# A helical minibinder against an AraC-type domain

The target was an AraC-type arabinose-binding/dimerisation domain-containing protein from Dichelobacter nodosus, and the sequence used may represent only one domain of it.

Target sequence: MQHYALDPNALLGGILAEDETQQIVQLALQKGNEIPPYCANAVILLIVFNGRAEIITQQEKYTAAQYDIIRLAANERHRISALEDNTLILAVKQFVAA

Starting binder, 80 residues: NSESKKEEILEEFKEKLEKLADEYVKKNPKLADKAEKVVKSLMNFAKGIINDSDEENVDESMEYEAHLDFLMSLIKTELQ

Co-folded model of the target and the binder:
Amino acid sequence: MQHYALDPNALLGGILAEDETQQIVQLALQKGNEIPPYCANAVILLIVFNGRAEIITQQEKYTAAQYDIIRLAANERHRISALEDNTLILAVKQFVAA
Amino acid sequence: NSESKKEEILEEFKEKLEKLADEYVKKNPKLADKAEKVVKSLMNFAKGIINDSDEENVDESMEYEAHLDFLMSLIKTELQ
């Protein structure tokens, strides 16, 4: 059993855990922070624990608030814009097997 | 090899972050603990971006550079 805790006071926070199949990432953002376009060969869940963020893909944009879950397909390009201070998002990446 | 190149990129970025953090700490020594934590957090994020890049993207892509620029902007705001 491995366990991790979010640190809402860390700037961004980064990788909490990773192995060959998964990566767990914390994103702690302040209003106006914009994460540049990104994708990976992984299905990505974005889980909003606090605040609000805009998730922008080539097809659409969505305003995500506390307790929302966004699922991004493998290789779906997206960027993230924090709309509030203290926006805390957990990104869970499930890598696509070769 | 691509792992060696990824390590080189991360080390160069770490040096930039630490140099900038040191400049802020010289102006305000009370930032020393915060600066150390910020550098660790941003390096942790940078590792994720660089390691997720495929071999061709690391050699020729500008995408990871935009992320590193974003991280540089964050440390400047946080330690102001």

The target site combined strands, bearing I15, V25, L27, I35 and K93, with loops that included L11, L12 and the stretch from P36 to N41. The binder approached it mainly with its second and third helices. All structures and outcomes here are computed predictions, untested by experiment. Each candidate was made from, and compared with, the best design so far, called the baseline.

## V38N and F45P

Two mutations fell in binder helix 2: V38N, where valine had touched target L11, and F45P, where phenylalanine had lain against target L12 and L27. The candidate was predicted to bind much worse, and no reliable pose emerged. Asparagine is a poor partner for leucine, and proline both removes the aromatic ring and disrupts a helix, so either could have been responsible.

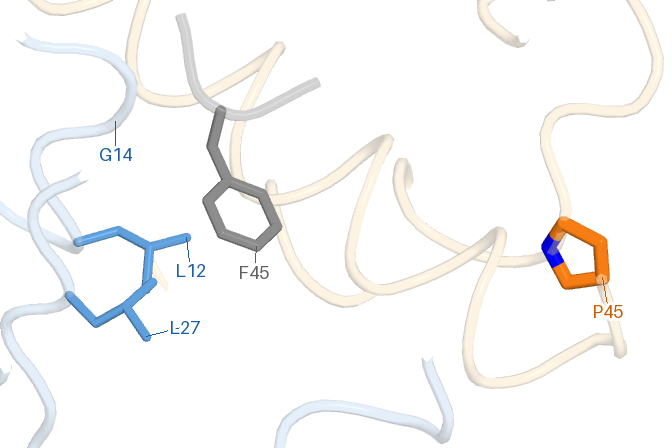
F45P laid onto the baseline pose near target L12, G14 and L27, with the old side chain gray, the new one orange and target residues blue. Only one of the repeated predictions is pictured each time, with dashes for its possible hydrogen bonds; some don't hold up in repeat predictions, and the text doesn't count them.

## D52S and F70Y

D52S shortened a binder aspartate that had hydrogen-bonded to target Y38 and formed a salt bridge with target K93. F70Y added a hydroxyl to the helix 3 ring covering target N33 through P36. The modelled interaction got weaker, and the binder's placement became uncertain. The lost charge pair or a poorly accommodated hydroxyl might explain this.

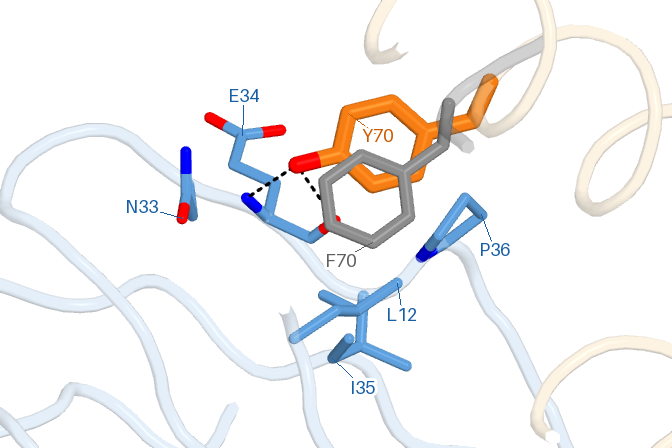
F70Y beside target L12 and N33 through P36.

## E55D and L74V

Binder E55, in a loop, had no lasting target contact, while L74 in helix 3 rested on target L12. With E55D and L74V, the design was predicted to bind better and became the baseline. V74 reached both target L11 and L12, whereas D55 only grazed target N75. Binder S41 gained target L11, F45 traded target L27 for G13 and I35, and N44 lost target I15. The smaller valine may have let the helices settle differently, though its effect was not isolated.

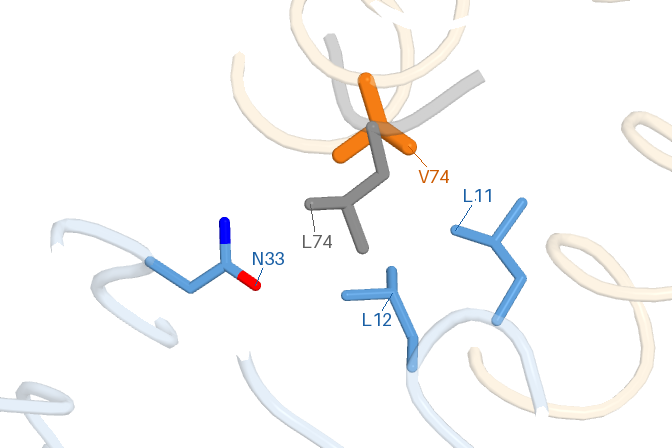
L74V beside target L11, L12 and N33.

## F45L and F70H

F45L and F70H replaced two binder phenylalanines, the first touching target L12, G13 and I35, the second target L12, N33, E34 and P36. Predicted binding fell sharply, leaving no dependable pose. Leucine is less broad than phenylalanine and histidine more polar, so both probably covered this largely nonpolar surface less well.

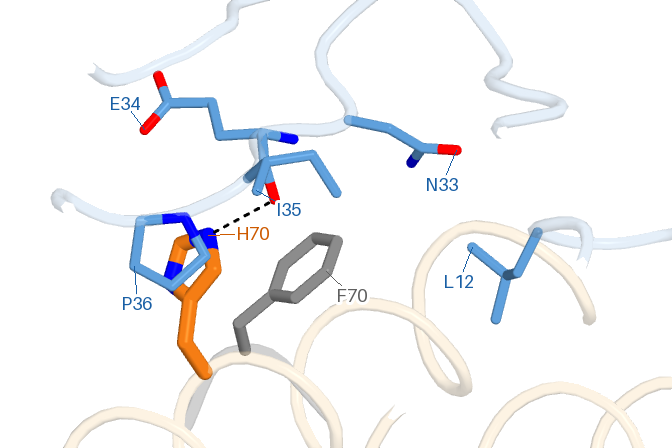
F70H near target L12 and N33 through P36.

## F45A and D54E

F45A stripped away the binder ring that met target L12, G13 and I35, while D54E lengthened a loop residue hydrogen-bonded to target N41. The modelled interaction became far weaker, and the binder could not be placed with confidence. A cavity left by alanine was a plausible cause, although the loop change may have contributed.

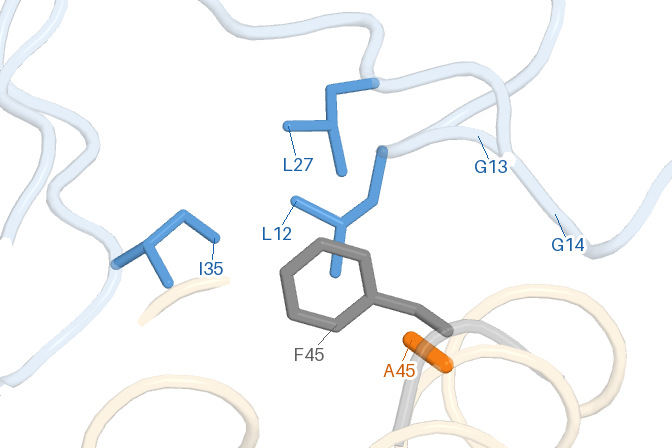
F45A near target L12, G13, L27 and I35.

## S53M and E78L

Binder S53 had touched target C39 and A40 and hydrogen-bonded to N75, and E78 had leaned on target L11. The candidate carrying S53M and E78L was predicted to bind much worse, with no settled pose. Methionine gave up the serine hydroxyl, and leucine's branched shape may have fitted less well than glutamate's flexible stem.

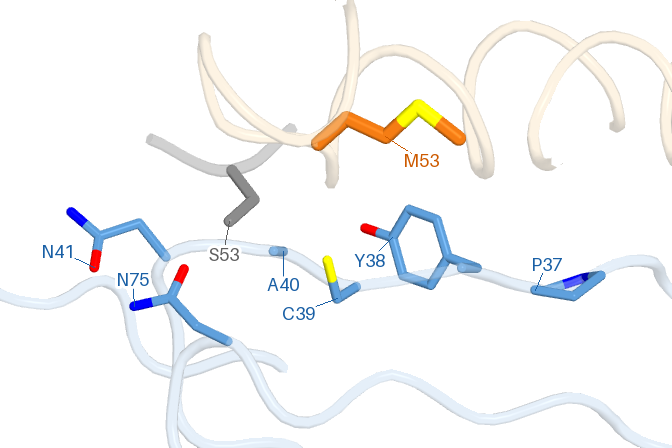
S53M laid onto the baseline pose near target C39, A40 and N75.

## S41L and K47E

In binder helix 2, S41L enlarged a serine lying against target L11, and K47E reversed the charge of a lysine that brushed target I15 and Q23. The result was a much weaker modelled interaction without a trustworthy pose. Leucine may have crowded the target loop, or glutamate may have been repelled by target E18.

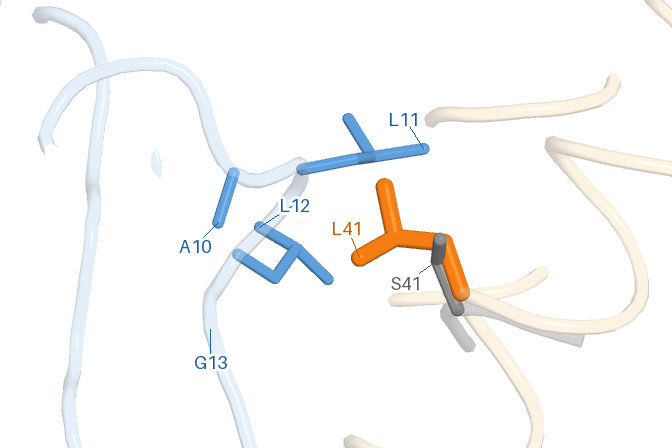
S41L laid onto the baseline pose beside target A10 through G13.

## F45V, G48R and I49D

F45V shrank the binder side chain on target L12, G13 and I35. G48R replaced a glycine whose backbone hydrogen-bonded to target K93, and I49D replaced an isoleucine resting on target Y38. This candidate was predicted to bind far worse and found no convincing placement. Lost nonpolar contact, a bulky cation near K93 and a carboxylate against an aromatic ring were all possible causes.

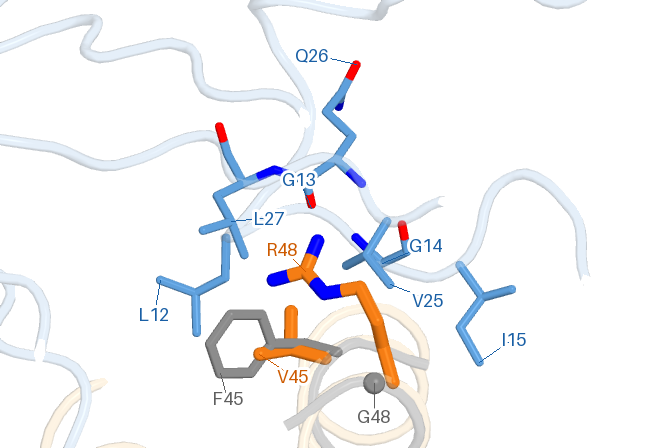
G48R and F45V laid onto the baseline pose near target L12, I15, V25 and L27.

## F70W and E78L

F70W enlarged the binder ring over target L12, N33, E34 and P36, and E78L again altered the contact with target L11. The modelled interaction weakened greatly, and the pose was unresolved. Tryptophan may have been too large, but E78L had now appeared in two unfavorable candidates and was equally suspect.

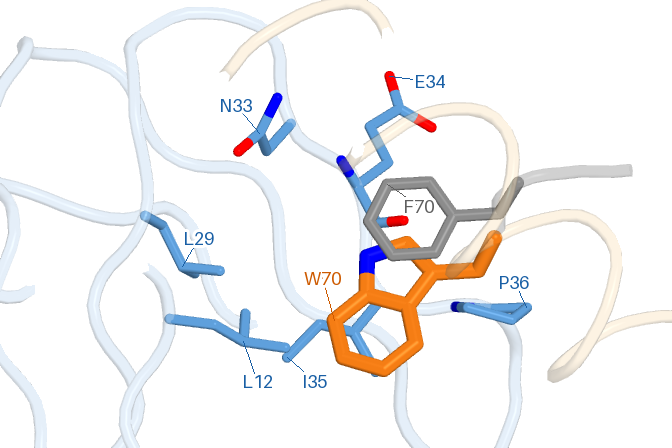
F70W near target L12, L29 and N33 through P36.

## G48A, N51S and D52S

G48A, N51S and D52S clustered toward the end of binder helix 2. G48 had made a backbone hydrogen bond to target K93, N51 and D52 had bonded to the backbone of target C39, and D52 had also touched target A40. The trio was predicted to bind better and was carried forward.

A48 kept the K93 bond and set its methyl against target I15 and V25. S51 hydrogen-bonded to target Q23, while S52 bonded to target Y38 and K93 and touched F95. Binder S53 and D54 lost their bonds to target N75 and N41. Small side chains probably let the helix nestle against the strands. D52S had earlier been part of a setback, so either its context mattered or F70Y had caused that loss.

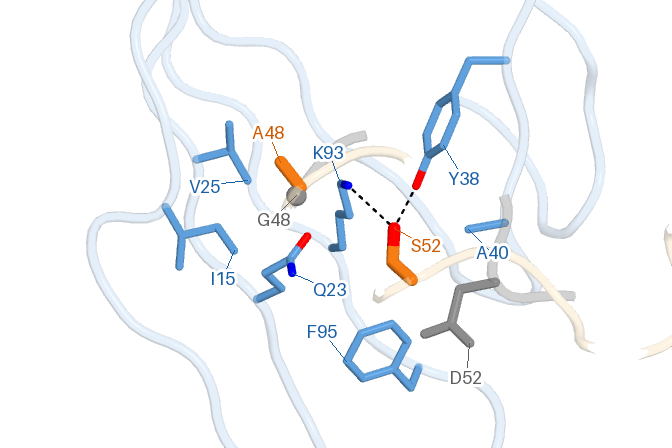
D52S and G48A, with the old binder laid onto the new pose, near target I15, V25, Y38, K93 and F95.

## A48L and F70E

A48L enlarged the binder alanine sitting on target I15 and V25, and F70E put a charge in place of the ring spanning target L12 and N33 through P36. Much poorer binding was predicted, and no clear pose remained. Leucine probably overfilled a tight space, while glutamate would have been costly to bury beside target E34.

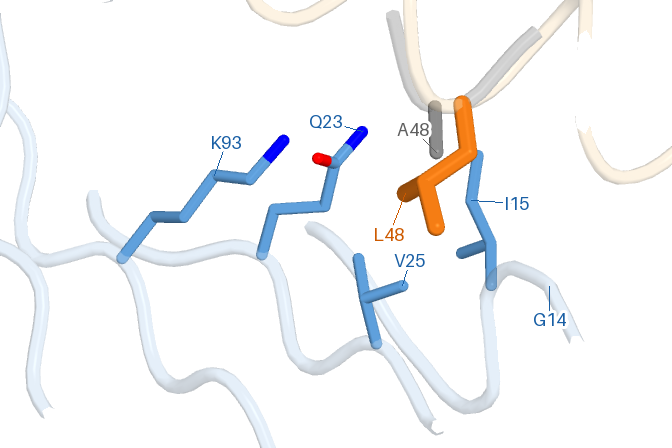
A48L laid onto the baseline pose near target I15, V25 and K93.

## L42A, N44K and H67F

Binder L42 had contacted target L11 and L12, N44 had met target G14, and H67 had touched target P36 while hydrogen-bonding to the P37 backbone. With L42A, N44K and H67F, the modelled interaction got much weaker and the binder shifted. A42 scarcely reached target L12, K44 made no persistent contact, and F67 kept P36 but could not form the hydrogen bond. Binder S41 also left target L11, and A48 left V25 and K93. These losses apparently outweighed binder I49's new contacts with target I35 and P36.

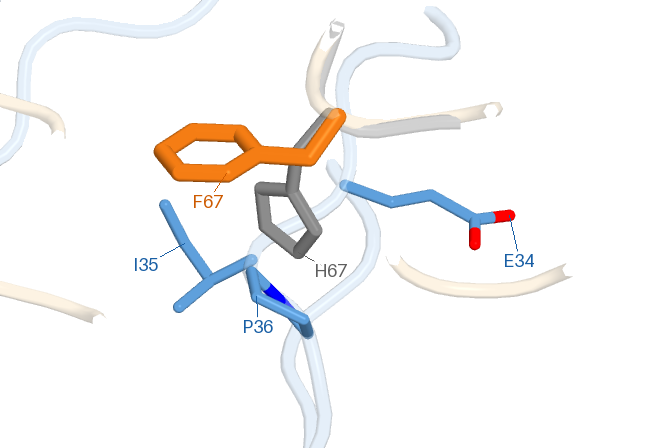
H67F near target E34, I35 and P36, with the old binder laid onto the new pose.

## S53M and V74T

S53M replaced a binder serine that now only skimmed target Y38, and V74T introduced a hydroxyl where valine met target L11 and L12. The candidate was predicted to bind worse. M53 rested on Y38 and T74 kept both leucines, but binder F70 lost target N33 and I35. Threonine resembles valine in shape, so its polarity beside the leucines was a plausible, though unisolated, cost.

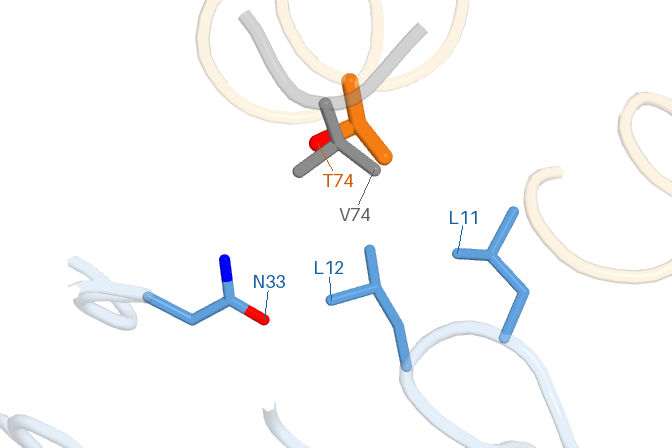
V74T beside target L11, L12 and N33.

## S53I and H67Y

S53I changed the same binder serine near target Y38, and H67Y replaced the histidine that met target P36 and the P37 backbone. The modelled interaction got stronger, giving a new baseline. I53 lay against Y38, while Y67 covered target I35 and P36 and hydrogen-bonded to the P36 backbone. Binder A48, S51 and E60 gained hydrogen bonds to target Q23, E18 and R77, respectively, although E63 lost its salt bridge to R77. Tyrosine may have suited this spot because, unlike phenylalanine, it paired a broad ring with a hydrogen-bond donor.

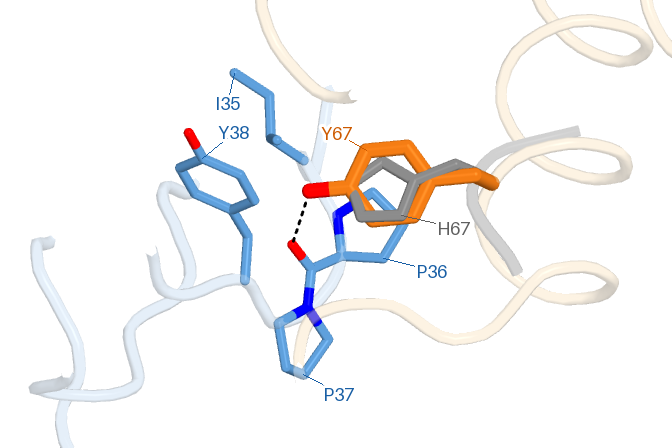
H67Y beside target I35, P36, P37 and Y38.

## F70I and E78D

F70I removed the binder ring across target L12 and N33 through P36, and E78D shortened the side chain beside target L11. The pair was predicted to bind much worse. D78 still touched L11, but I70 retained only L12 and P36. The loss of N33, E34 and I35 suggested that isoleucine could not span the patch, and a restored salt bridge from binder E63 to target R77 did not compensate.

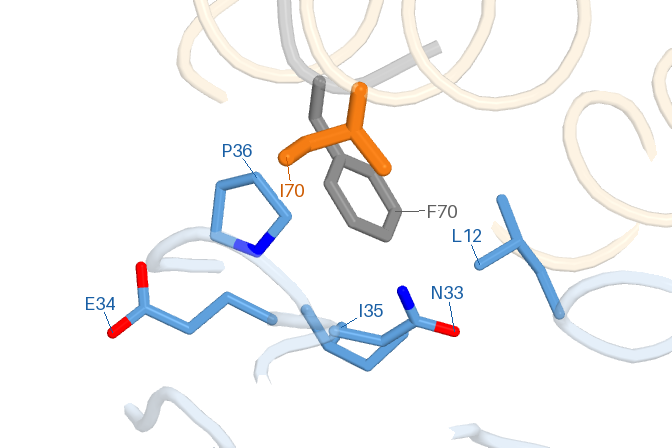
F70I near target L12 and N33 through P36.

## A66L and Y67R

A66L enlarged a binder alanine touching target P36, and Y67R replaced the tyrosine that covered target I35 and P36 and bonded to the backbone there. The modelled interaction was far weaker, with the binder's position in doubt. Leucine may have crowded the proline, and flexible, charged arginine may have been a poor substitute for the ring.

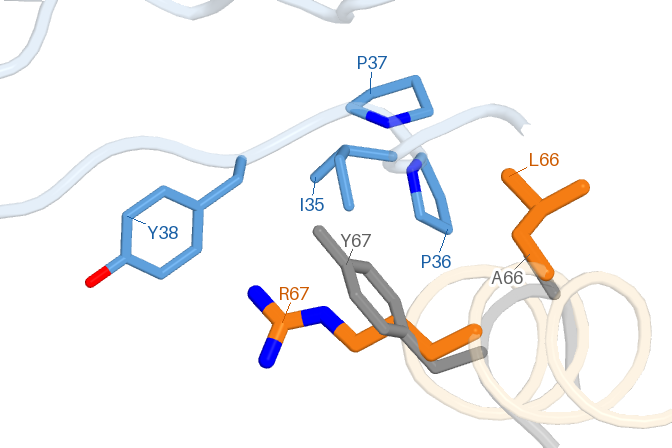
Y67R and A66L near target I35 through Y38.

## E63D and T77K

E63D, in a binder loop, and T77K, in helix 3, changed residues that had no consistent target contact. The candidate was predicted to bind better, and both mutations were kept. D63 only brushed target P37, and K77 made no steady contact. Binder S52 gained a backbone hydrogen bond with target N41 but lost its bond to Y38, and D54 came against N41. The mutated residues' own contacts did not explain the gain.

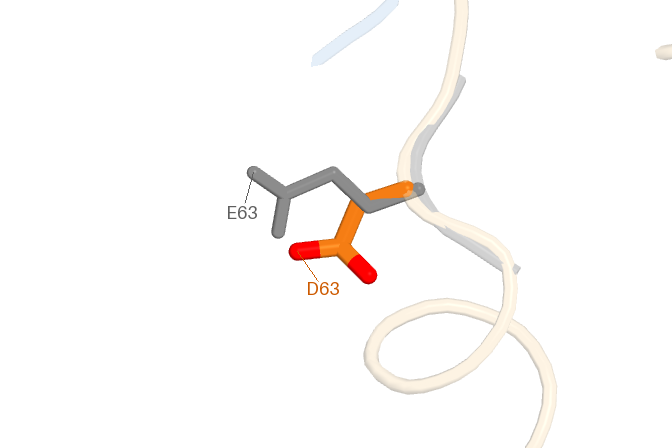
E63D, with no target residue close enough to be drawn.

## K47R, I49V and I53W

Binder K47 had grazed target I15 and Q23, I49 had rested on target Y38, and I53 had lightly touched target Y38 through N41. With K47R, I49V and I53W, the modelled interaction got weaker. R47 met I15 and formed a salt bridge with target E18, V49 kept Y38, and W53 made only glancing contact. Binder S52 regained its bond to Y38, but A48, S51 and S52 lost hydrogen bonds to target Q23, E18 and N41, respectively. The new charge pair may have come at the expense of that network.

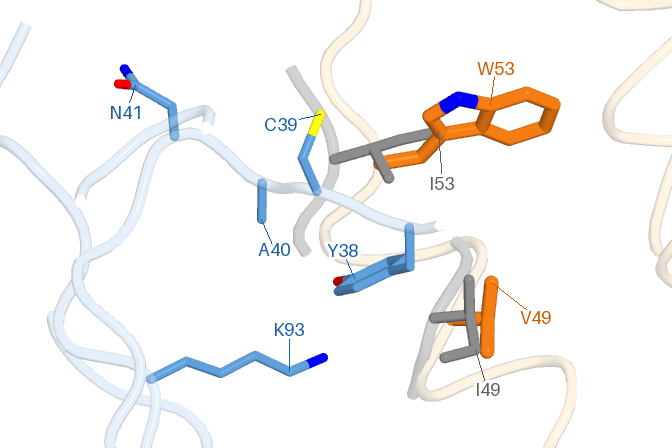
I53W and I49V near target Y38 through N41 and K93.

## What the target wants from a binder

The best design was the candidate that added E63D and T77K to the previously retained G48A, N51S, D52S, S53I, E55D, H67Y and L74V. It was predicted to bind far better than the start, with a confidently modelled interface.

Final binder: NSESKKEEILEEFKEKLEKLADEYVKKNPKLADKAEKVVKSLMNFAKAIISSIDDENVDESMDYEAYLDFLMSVIKKELQ

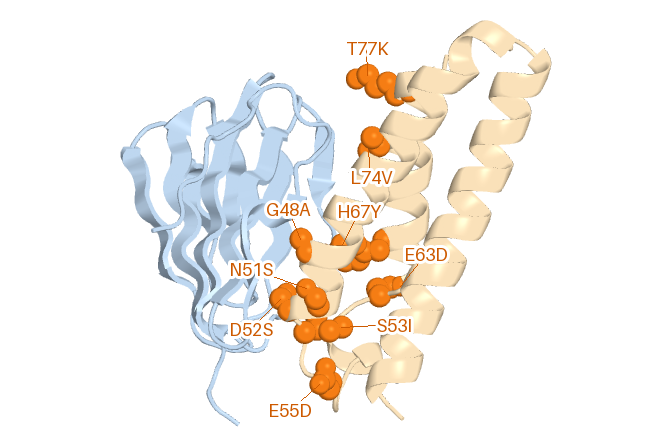
The final complex, with the target pale blue, the binder pale orange and side chains that differ from the start as orange spheres.

Because mutations always came in groups, preferences at single positions remained inferences. The predictions favored nonpolar cover for target L11 and L12, supplied by binder V38, L42 and V74, with S41 and E78 alongside. They favored phenylalanine at binder 45, over target L12, L27 and I35, and at 70, over target L12 and N33 through P36. Every candidate that replaced either ring was predicted to bind worse.

Small residues were favored at close approaches: binder A48 on target I15 and V25, A66 on P36, and serines at 51 and 52 for hydrogen bonds to target E18, Q23, N41 and K93. Binder I49 and Y67 met target Y38, and the tyrosine also bonded to the P36 backbone. The backbone of binder E60 and S61 held target R77 and C39.

The predictions argued against proline in helix 2, bulk at binder 41, 48 or 66, trimming L42, and new polar or charged groups at 38, 49, 70 or 74. Overall, they favored close nonpolar fit bordered by hydrogen bonds over added salt bridges.